# Substitutions in a minibinder against aminoglycoside N(3)-acetyltransferase

The target was a bacterial aminoglycoside N(3)-acetyltransferase.

Target sequence: MALNKQDLINGFCKAGINKGDEIEVHSSLSSFGYVDGGAETVISALKEAVGDNGSIFMPALRLSPELPLTEEDKKAGITSKIKILPENRTHSAMGIIADTFRMMPDTVTGDGIFAVSGWGRNANEAGEPPVKPWYSIQAQAYEKGLIREGYIGSCKYMCFGIRDVVGLYRQALETDPPGLYGLR

Starting binder sequence: VFAGDGKKANEYTERLLAKQAARNAAESEDPESPFVEETIKEQLELGRADFEDFEEYANSASSRAKTLLLQ

Structure prediction before any mutation:
Amino acid sequence: MALNKQDLINGFCKAGINKGDEIEVHSSLSSFGYVDGGAETVISALKEAVGDNGSIFMPALRLSPELPLTEEDKKAGITSKIKILPENRTHSAMGIIADTFRMMPDTVTGDGIFAVSGWGRNANEAGEPPVKPWYSIQAQAYEKGLIREGYIGSCKYMCFGIRDVVGLYRQALETDPPGLYGLR
Amino acid sequence: VFAGDGKKANEYTERLLAKQAARNAAESEDPESPFVEETIKEQLELGRADFEDFEEYANSASSRAKTLLLQ
């Protein structure tokens, strides 16, 4: 069965999204299975979930999808190649939900290669946020009960408060900095 | 192949290249090589500065500031 807007709103509510929330969203449309109306329906449901006094931010990195490797690349030990995209790109490595969101007329996109785009109350604060290697602290966040998780259709959601996890990054930086940033 | 935006793009491009070099070196069978150690130190300095900005944001953020992953 196809997911509709109300299914998504209900799912985001179960995930802990409330009116007035400021959310940073990382997404894959294909993870939902079929959504009636595609990326635009997901975005519309997110906007309704946070409401007019909320904010939504999504990655807007100017990075291309994976590029083919040349023989010279392979000989140099390069296993992944991307290029920096211009500001007017319509297709990026961020995925169709984030790309669609960025191109909407009411979305503000921050300056720079590593920026986010934003909608709502604090949209004009979109910029280039610090690198947040959250994957490195996921196991600890789960162990401490800080992640609200579940499914919307076939999509697994995970939701957590920014204030709830900052201490885990601090602790990881003190005890194993290379592990935190995936350098080992 | 890069489409930079001047000084700021150069800074982030250098961070990206350093991260690629560090990952390539870390995939070697000798993670304690001098090159690997030097690259990791540079990345840790950048990461520490980034974390100070994140910590400031997080400490000032309301309890309504959340991350939502849809995978």

All structures and binding outcomes described here were computed, not measured.

## 1. Asp5Thr/Pro31Asp

The starting binder served as the first template, and neither of its loop residues Asp5 and Pro31 touched the target consistently. Replacing both left predicted affinity about the same, and the template was kept. The binder shifted, and Thr5 formed a backbone hydrogen bond to target Tyr135, while Asp31 found no steady partner.

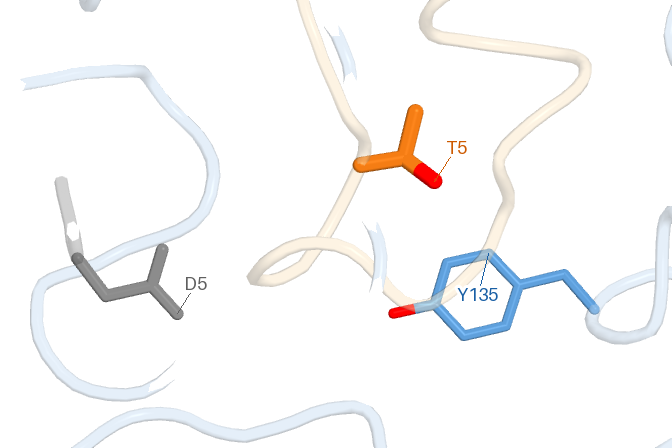
Asp5Thr near target Tyr135, with the old binder overlaid on the new pose, the old side chain in gray, the new in orange and the target in blue. Dashes in these pictures mark polar contacts in a single prediction; only those that persist from model to model count as bonds in the text.

## 2. Ala9Gln/Glu55Leu

Ala9, in the binder's first helix, lay against target Ile113, and Glu55, in the second, against target Val166. The variant came out level in the prediction and was not adopted. In a shifted pose, Gln9 contacted target Tyr135 and Leu55 met target Arg170. Binder Glu11 gained a hydrogen bond to target His26, but binder Phe51 lost target Val166 and Arg170, so gains and losses may have cancelled.

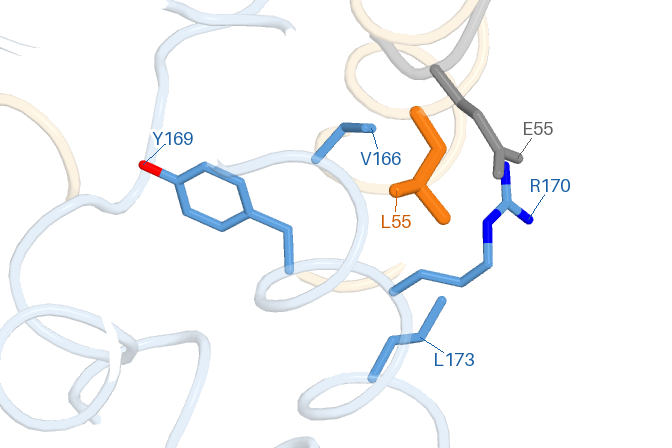
Glu55Leu with target Val166, Tyr169, Arg170 and Leu173.

## 3. Ala3Gly/Leu69Phe

Binder Ala3, in a loop, had no steady contact, whereas Leu69, in the second strand, rested against target His26, Trp134, Met158 and Phe160. By the model, the variant was about as likely to bind, and the template stood. Phe69 exchanged target Trp134 for Tyr135 and preserved backbone pairing with Met158, suggesting that the site could accommodate a ring without benefiting from it.

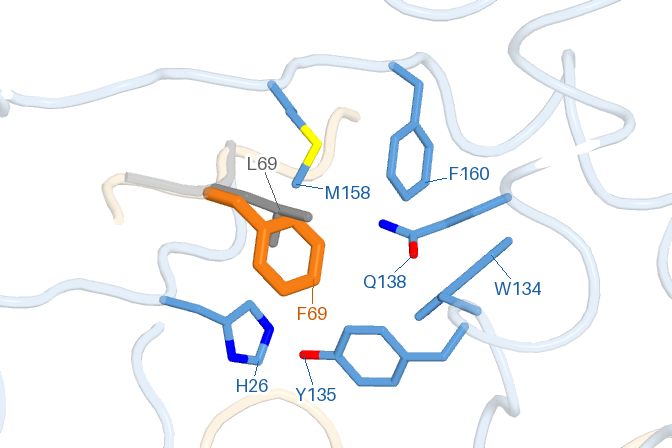
Leu69Phe among target His26, Trp134, Tyr135, Met158 and Phe160.

## 4. Asn24Trp/Arg64Tyr

Binder Asn24, in the first helix, only grazed target Gly77. Loop residue Arg64 lay against target Asp21 and paired its backbone with Glu22. The variant was a poorer predicted binder and was discarded. It could not be placed reliably on the target, so no new contacts explained the result. Losing a positive charge beside these acidic residues may have mattered, as may the bulk of tryptophan.

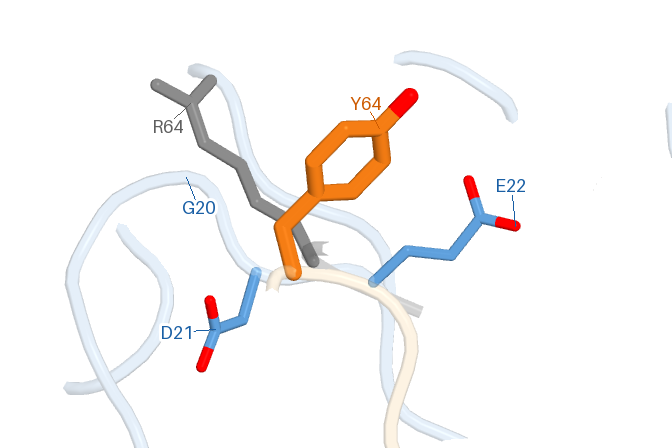
Arg64Tyr beside target Gly20, Asp21 and Glu22.

## 5. Arg15Trp/Arg48Leu

Both helical arginines made only marginal contact, Arg15 with target Val131 and Arg48 with target Leu173 and Tyr181. Predicted affinity was essentially unchanged, and the template was retained. Trp15 settled against target Val131 and Leu48 against target Leu173. However, the binder moved and its Tyr57 lost a hydrogen bond to target Glu22, possibly offsetting the added hydrophobic contact.

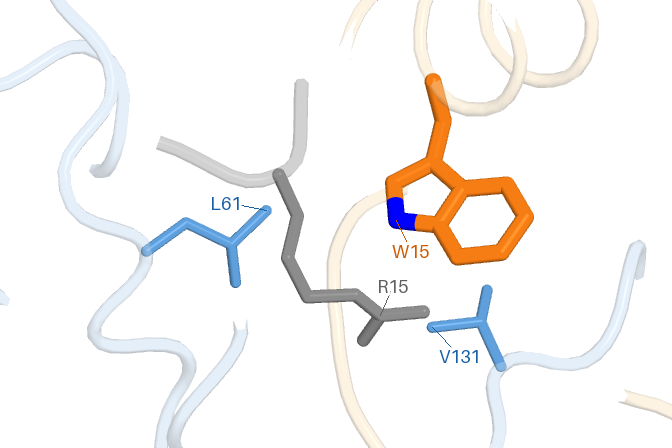
Arg15Trp near target Leu61 and Val131, with the old binder overlaid on the new pose.

## 6. Tyr12Gln/Glu55Ile

In the binder's helices, Tyr12 contacted target Phe114 and Glu55 contacted target Val166. The variant came out neither ahead nor behind in the prediction and was set aside. As the pose changed, Gln12 reached target Val131, Lys132 and Pro133, hydrogen bonding to the Lys132 backbone. Ile55 met target Arg170, as leucine had, again with no evident benefit from a hydrophobic side chain.

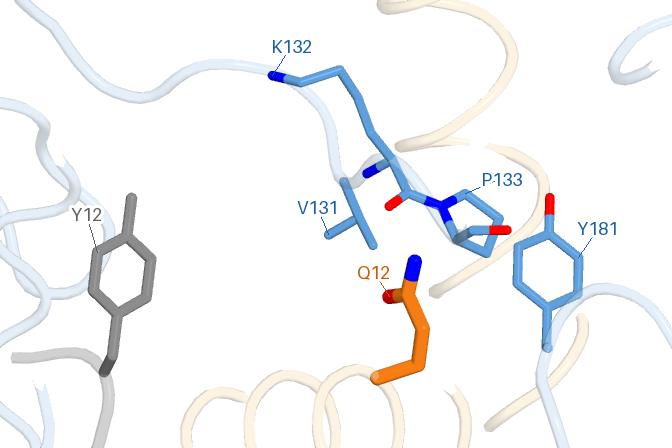
Tyr12Gln with target Val131, Lys132, Pro133 and Tyr181, the old binder superposed on the new pose.

## 7. Asp5Ser/Asp50Leu

Binder Asp5 lacked a steady partner, while Asp50, in the second helix, sat against target Pro130 and Val131. Predicted affinity was far higher, and this variant became the template.

The binder repositioned, with Leu50 against target Phe114 and Ser5 brushing target Phe114 and Ala115. Binder Ala9 also gained contact with that phenylalanine, and Asn10 met target Gly112 and hydrogen bonded to the Ile113 backbone. A carboxylate is costly to bury among nonpolar groups, so leucine plausibly suited this surface better. Threonine at position 5 had brought no gain in variant 1, which also pointed toward Leu50, but neither substitution was tested alone.

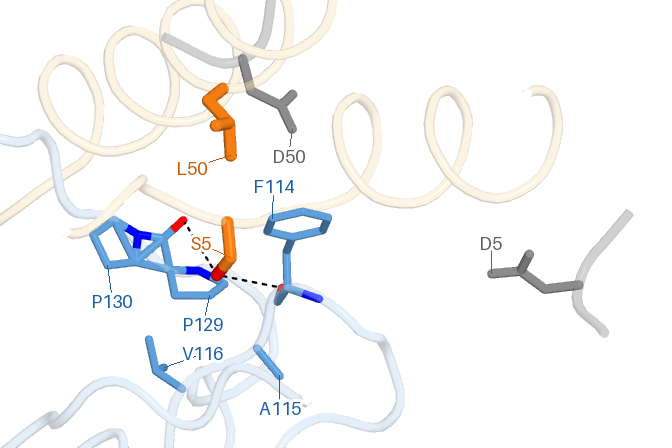
Asp5Ser/Asp50Leu with target Phe114, Ala115, Val116, Pro129 and Pro130, the old binder superposed on the new pose.

## 8. Thr13Ala/Leu69Phe

In the new template, Thr13 of the first helix touched target Phe114, and Leu69 had the same neighbors as before. The variant was a comparable predicted binder and was not carried forward. Ala13 and Phe69 both kept their predecessors' partners, which probably explained the tolerance. Binder Arg64 lost its salt bridge to target Asp21 without evident net cost.

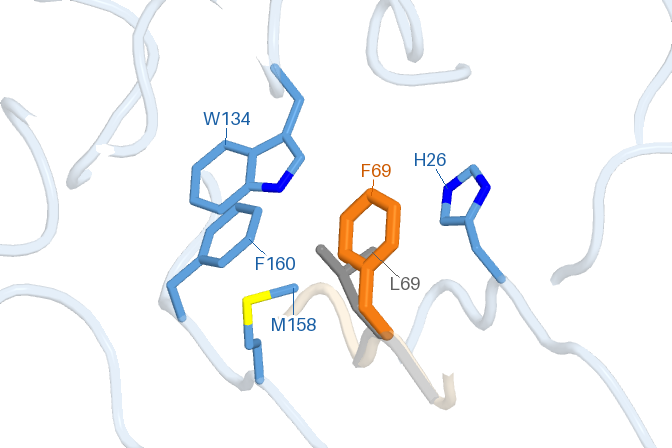
Leu69Phe with target His26, Trp134, Met158 and Phe160.

## 9. Ala58Met/Gln71Leu

Binder Ala58, in the second helix, lay against target Val166 and made a backbone hydrogen bond to Arg163. The terminal Gln71 paired its backbone with target Lys156. By the model, the variant was far less likely to bind, and it was rejected. No dependable binding mode emerged. Methionine may have crowded the helix against the target, although losing the polar side chain at position 71 could also have contributed.

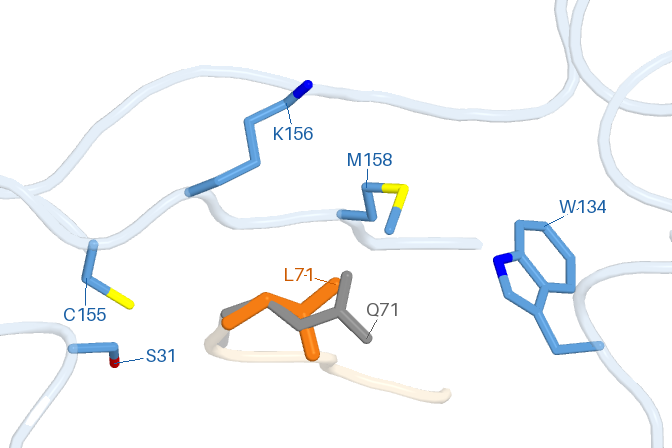
Gln71Leu near target Ser31, Trp134, Cys155, Lys156 and Met158.

## 10. Phe2Ile/Leu69Glu

Binder Phe2, in a loop, had no consistent contact, and Leu69 occupied its largely aromatic site. Predicted affinity stayed about the same, as did the template. Ile2 skimmed target Gly110 and Asn124. Glu69 lost target Trp134 and Phe160 but hydrogen bonded to His26 and remained paired with Met158. Tolerance of even a charged residue suggested that the backbone mattered more here than the side chain.

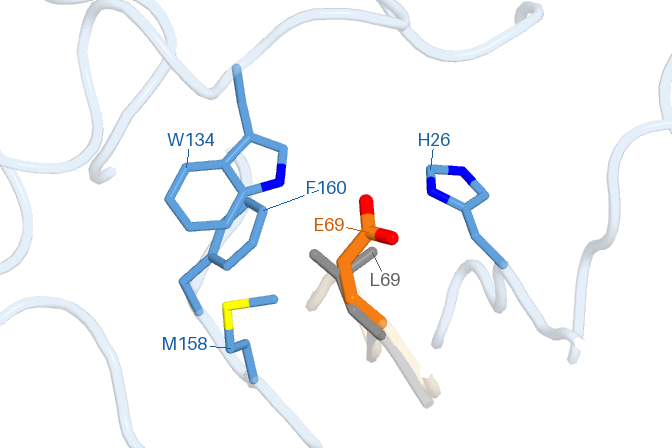
Leu69Glu with target His26, Trp134, Met158 and Phe160.

## 11. Ala58Ser/Leu70Met

Binder Ala58 adjoined target Val166. Leu70, in the second strand, sat among target Phe12, Ser27, Phe32 and Cys155, its backbone paired with His26 and Ser28. The variant came out far behind in the prediction and was dropped. Its placement was too uncertain to assign contacts. Flexible methionine may have fitted the leucine site poorly, but both variants that altered Ala58 fared badly, so a need for alanine was equally plausible.

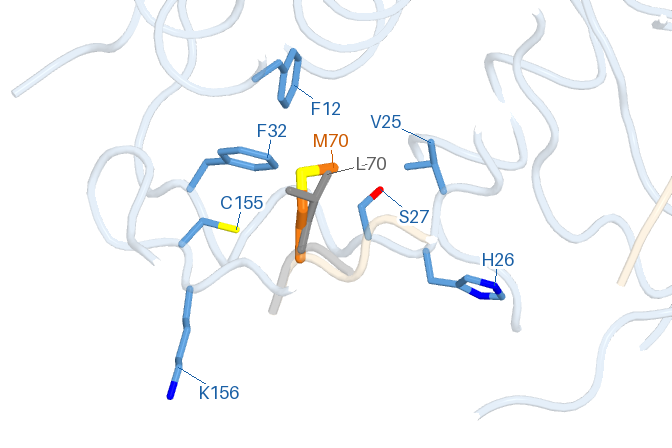
Leu70Met among target Phe12, Val25, Ser27, Phe32 and Cys155.

## 12. Phe35Gln/Phe51Tyr

Binder Phe35, in the first strand, covered target Leu67, Lys81 and Lys83. Phe51, in the second helix, contacted target Val166, Tyr169, Arg170 and Leu173. The variant was a far poorer predicted binder, and the template stood.

Gln35 made no steady contact, while Tyr51 hydrogen bonded to target Arg170 but lost Val166. The pose shifted, and binder Asn10 lost its backbone-directed hydrogen bonds to target Ile113 and Phe114. Both substitutions added polarity where a nonpolar ring had lain, a likely cause, although their effects could not be separated.

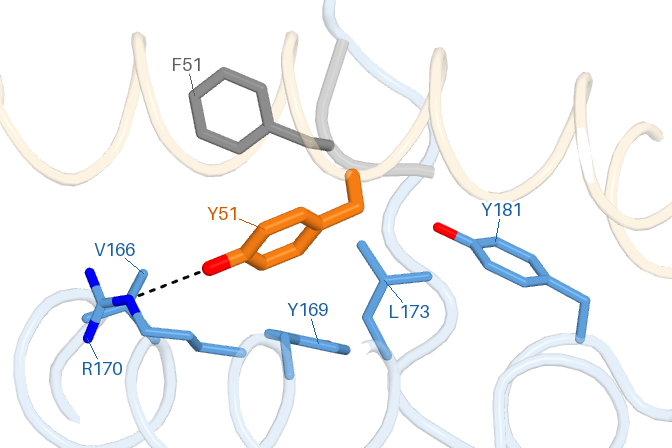
Phe51Tyr with target Val166, Tyr169, Arg170 and Leu173, the old binder overlaid on the new pose.

## 13. Glu55Arg/Leu68Phe

Binder Glu55 touched target Val166 and, in this template, formed a salt bridge with Arg170. Leu68, in the second strand, nestled against target Phe12, Ile17 and Val25, its backbone paired with Glu24 and His26. Predicted affinity was far lower, and neither substitution was kept. The model found no reliable complex. Arg55 may have repelled target Arg170, or Phe68 may have been too bulky to let the strand pair.

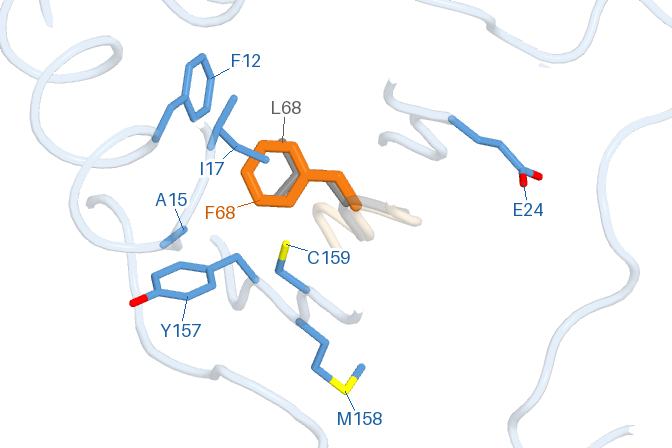
Leu68Phe among target Phe12, Ala15, Ile17, Tyr157 and Cys159.

## 14. Arg64Lys/Leu69Ile

Binder Arg64 formed a salt bridge with target Asp21 and a hydrogen bond to the Lys19 backbone, while Leu69 lay beside target His26, Trp134, Met158 and Phe160. The variant was level in the prediction and was not adopted. Lys64 traded those bonds for backbone pairing with target Glu22, and Ile69 lost only target His26. These conservative substitutions apparently preserved enough of the strand's attachment.

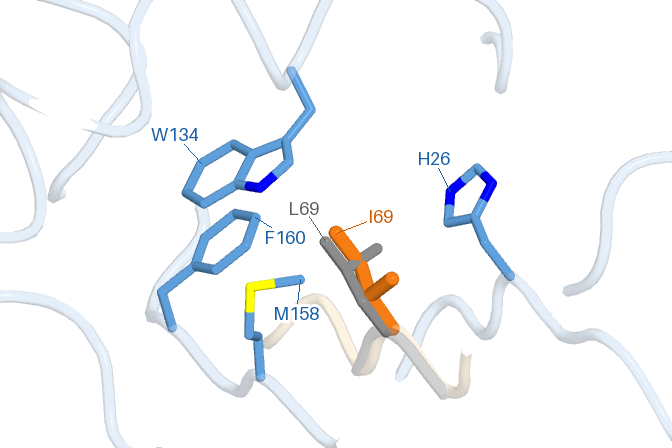
Leu69Ile with target His26, Trp134, Met158 and Phe160.

## 15. Glu37Trp/Glu38Leu

In the binder's first strand, Glu37 touched target Ile78 and formed a salt bridge with Lys81, but also lay near the like-charged Asp73. Binder Glu38 paired its backbone with target Thr79 and Ser80. The variant was a better predicted binder and became the template.

Trp37 lay against target Ile78 and Lys81, while Leu38 kept the backbone pairing and added packing against target Ser80. Binder Thr13 also reached target Ile113, and binder Glu27 no longer approached target Asp73. Reduced repulsion and greater nonpolar contact probably outweighed the lost salt bridge, though neither substitution could be credited alone.

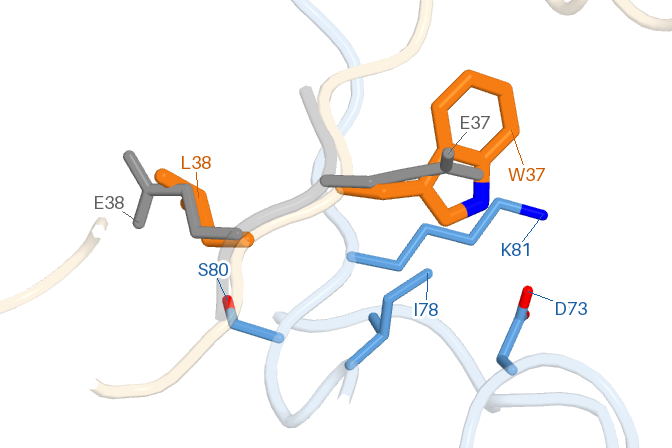
Glu37Trp/Glu38Leu with target Asp73, Ile78, Ser80 and Lys81.

## 16. Glu29Asp/Thr39Ser

Of these binder loop residues, Glu29 had no steady contact and Thr39 rested on target Gly77. By the model, the variant was about as likely to bind, and the template was retained. Asp29 remained unengaged and Ser39 only brushed target Gly77, Ile78 and Thr79, suggesting that both side chains were peripheral.

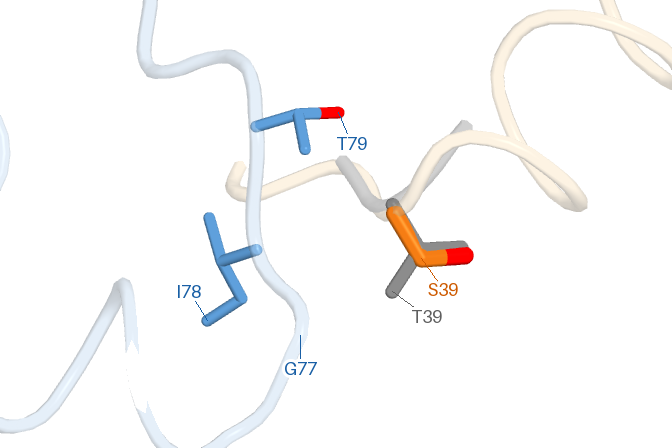
Thr39Ser beside target Gly77, Ile78 and Thr79.

## The resulting design and the target's preferences

The best design was variant 15, which carried Asp5Ser/Glu37Trp/Glu38Leu/Asp50Leu. It came out far ahead of the starting binder in the prediction, and its interface was modelled with confidence.

Final binder sequence: VFAGSGKKANEYTERLLAKQAARNAAESEDPESPFVWLTIKEQLELGRALFEDFEEYANSASSRAKTLLLQ

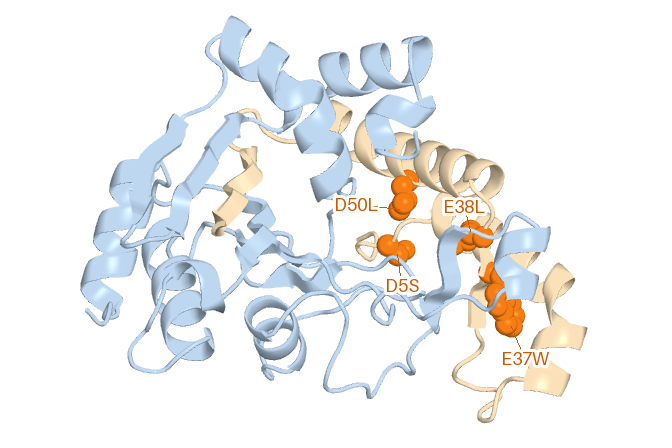
The final complex, with the target in pale blue, the binder in pale orange and side chains that differ from the start as orange spheres.

The predictions favored a binder that paired both strands with the target's backbone and laid nonpolar helical faces against it. In the second strand, Leu68 and Leu70 filled hydrophobic sites around target Phe12, whereas position 69 accepted aliphatic, aromatic or acidic side chains. In the second helix, Phe51, Phe54 and the small Ala58 covered the surface around target Val166, although position 54 was never varied.

Both gains came from variants that replaced acidic residues with mostly hydrophobic ones. The favored design placed Leu50 against target Phe114, accompanied by Ser5 and a hydrogen-bonding Asn10, and set Phe35, Trp37 and Leu38 along the target segment from Ile78 to Lys83.

Because substitutions came in pairs, the cautions for single positions remained inferences. The predictions argued against acidic groups near target Asp73 or Pro130, added polarity at binder positions 35 and 51, and a positive charge at 55. They likewise favored keeping a basic residue at 64, alanine at 58, leucine at 68 and 70, and the polar residues at 24 and 71.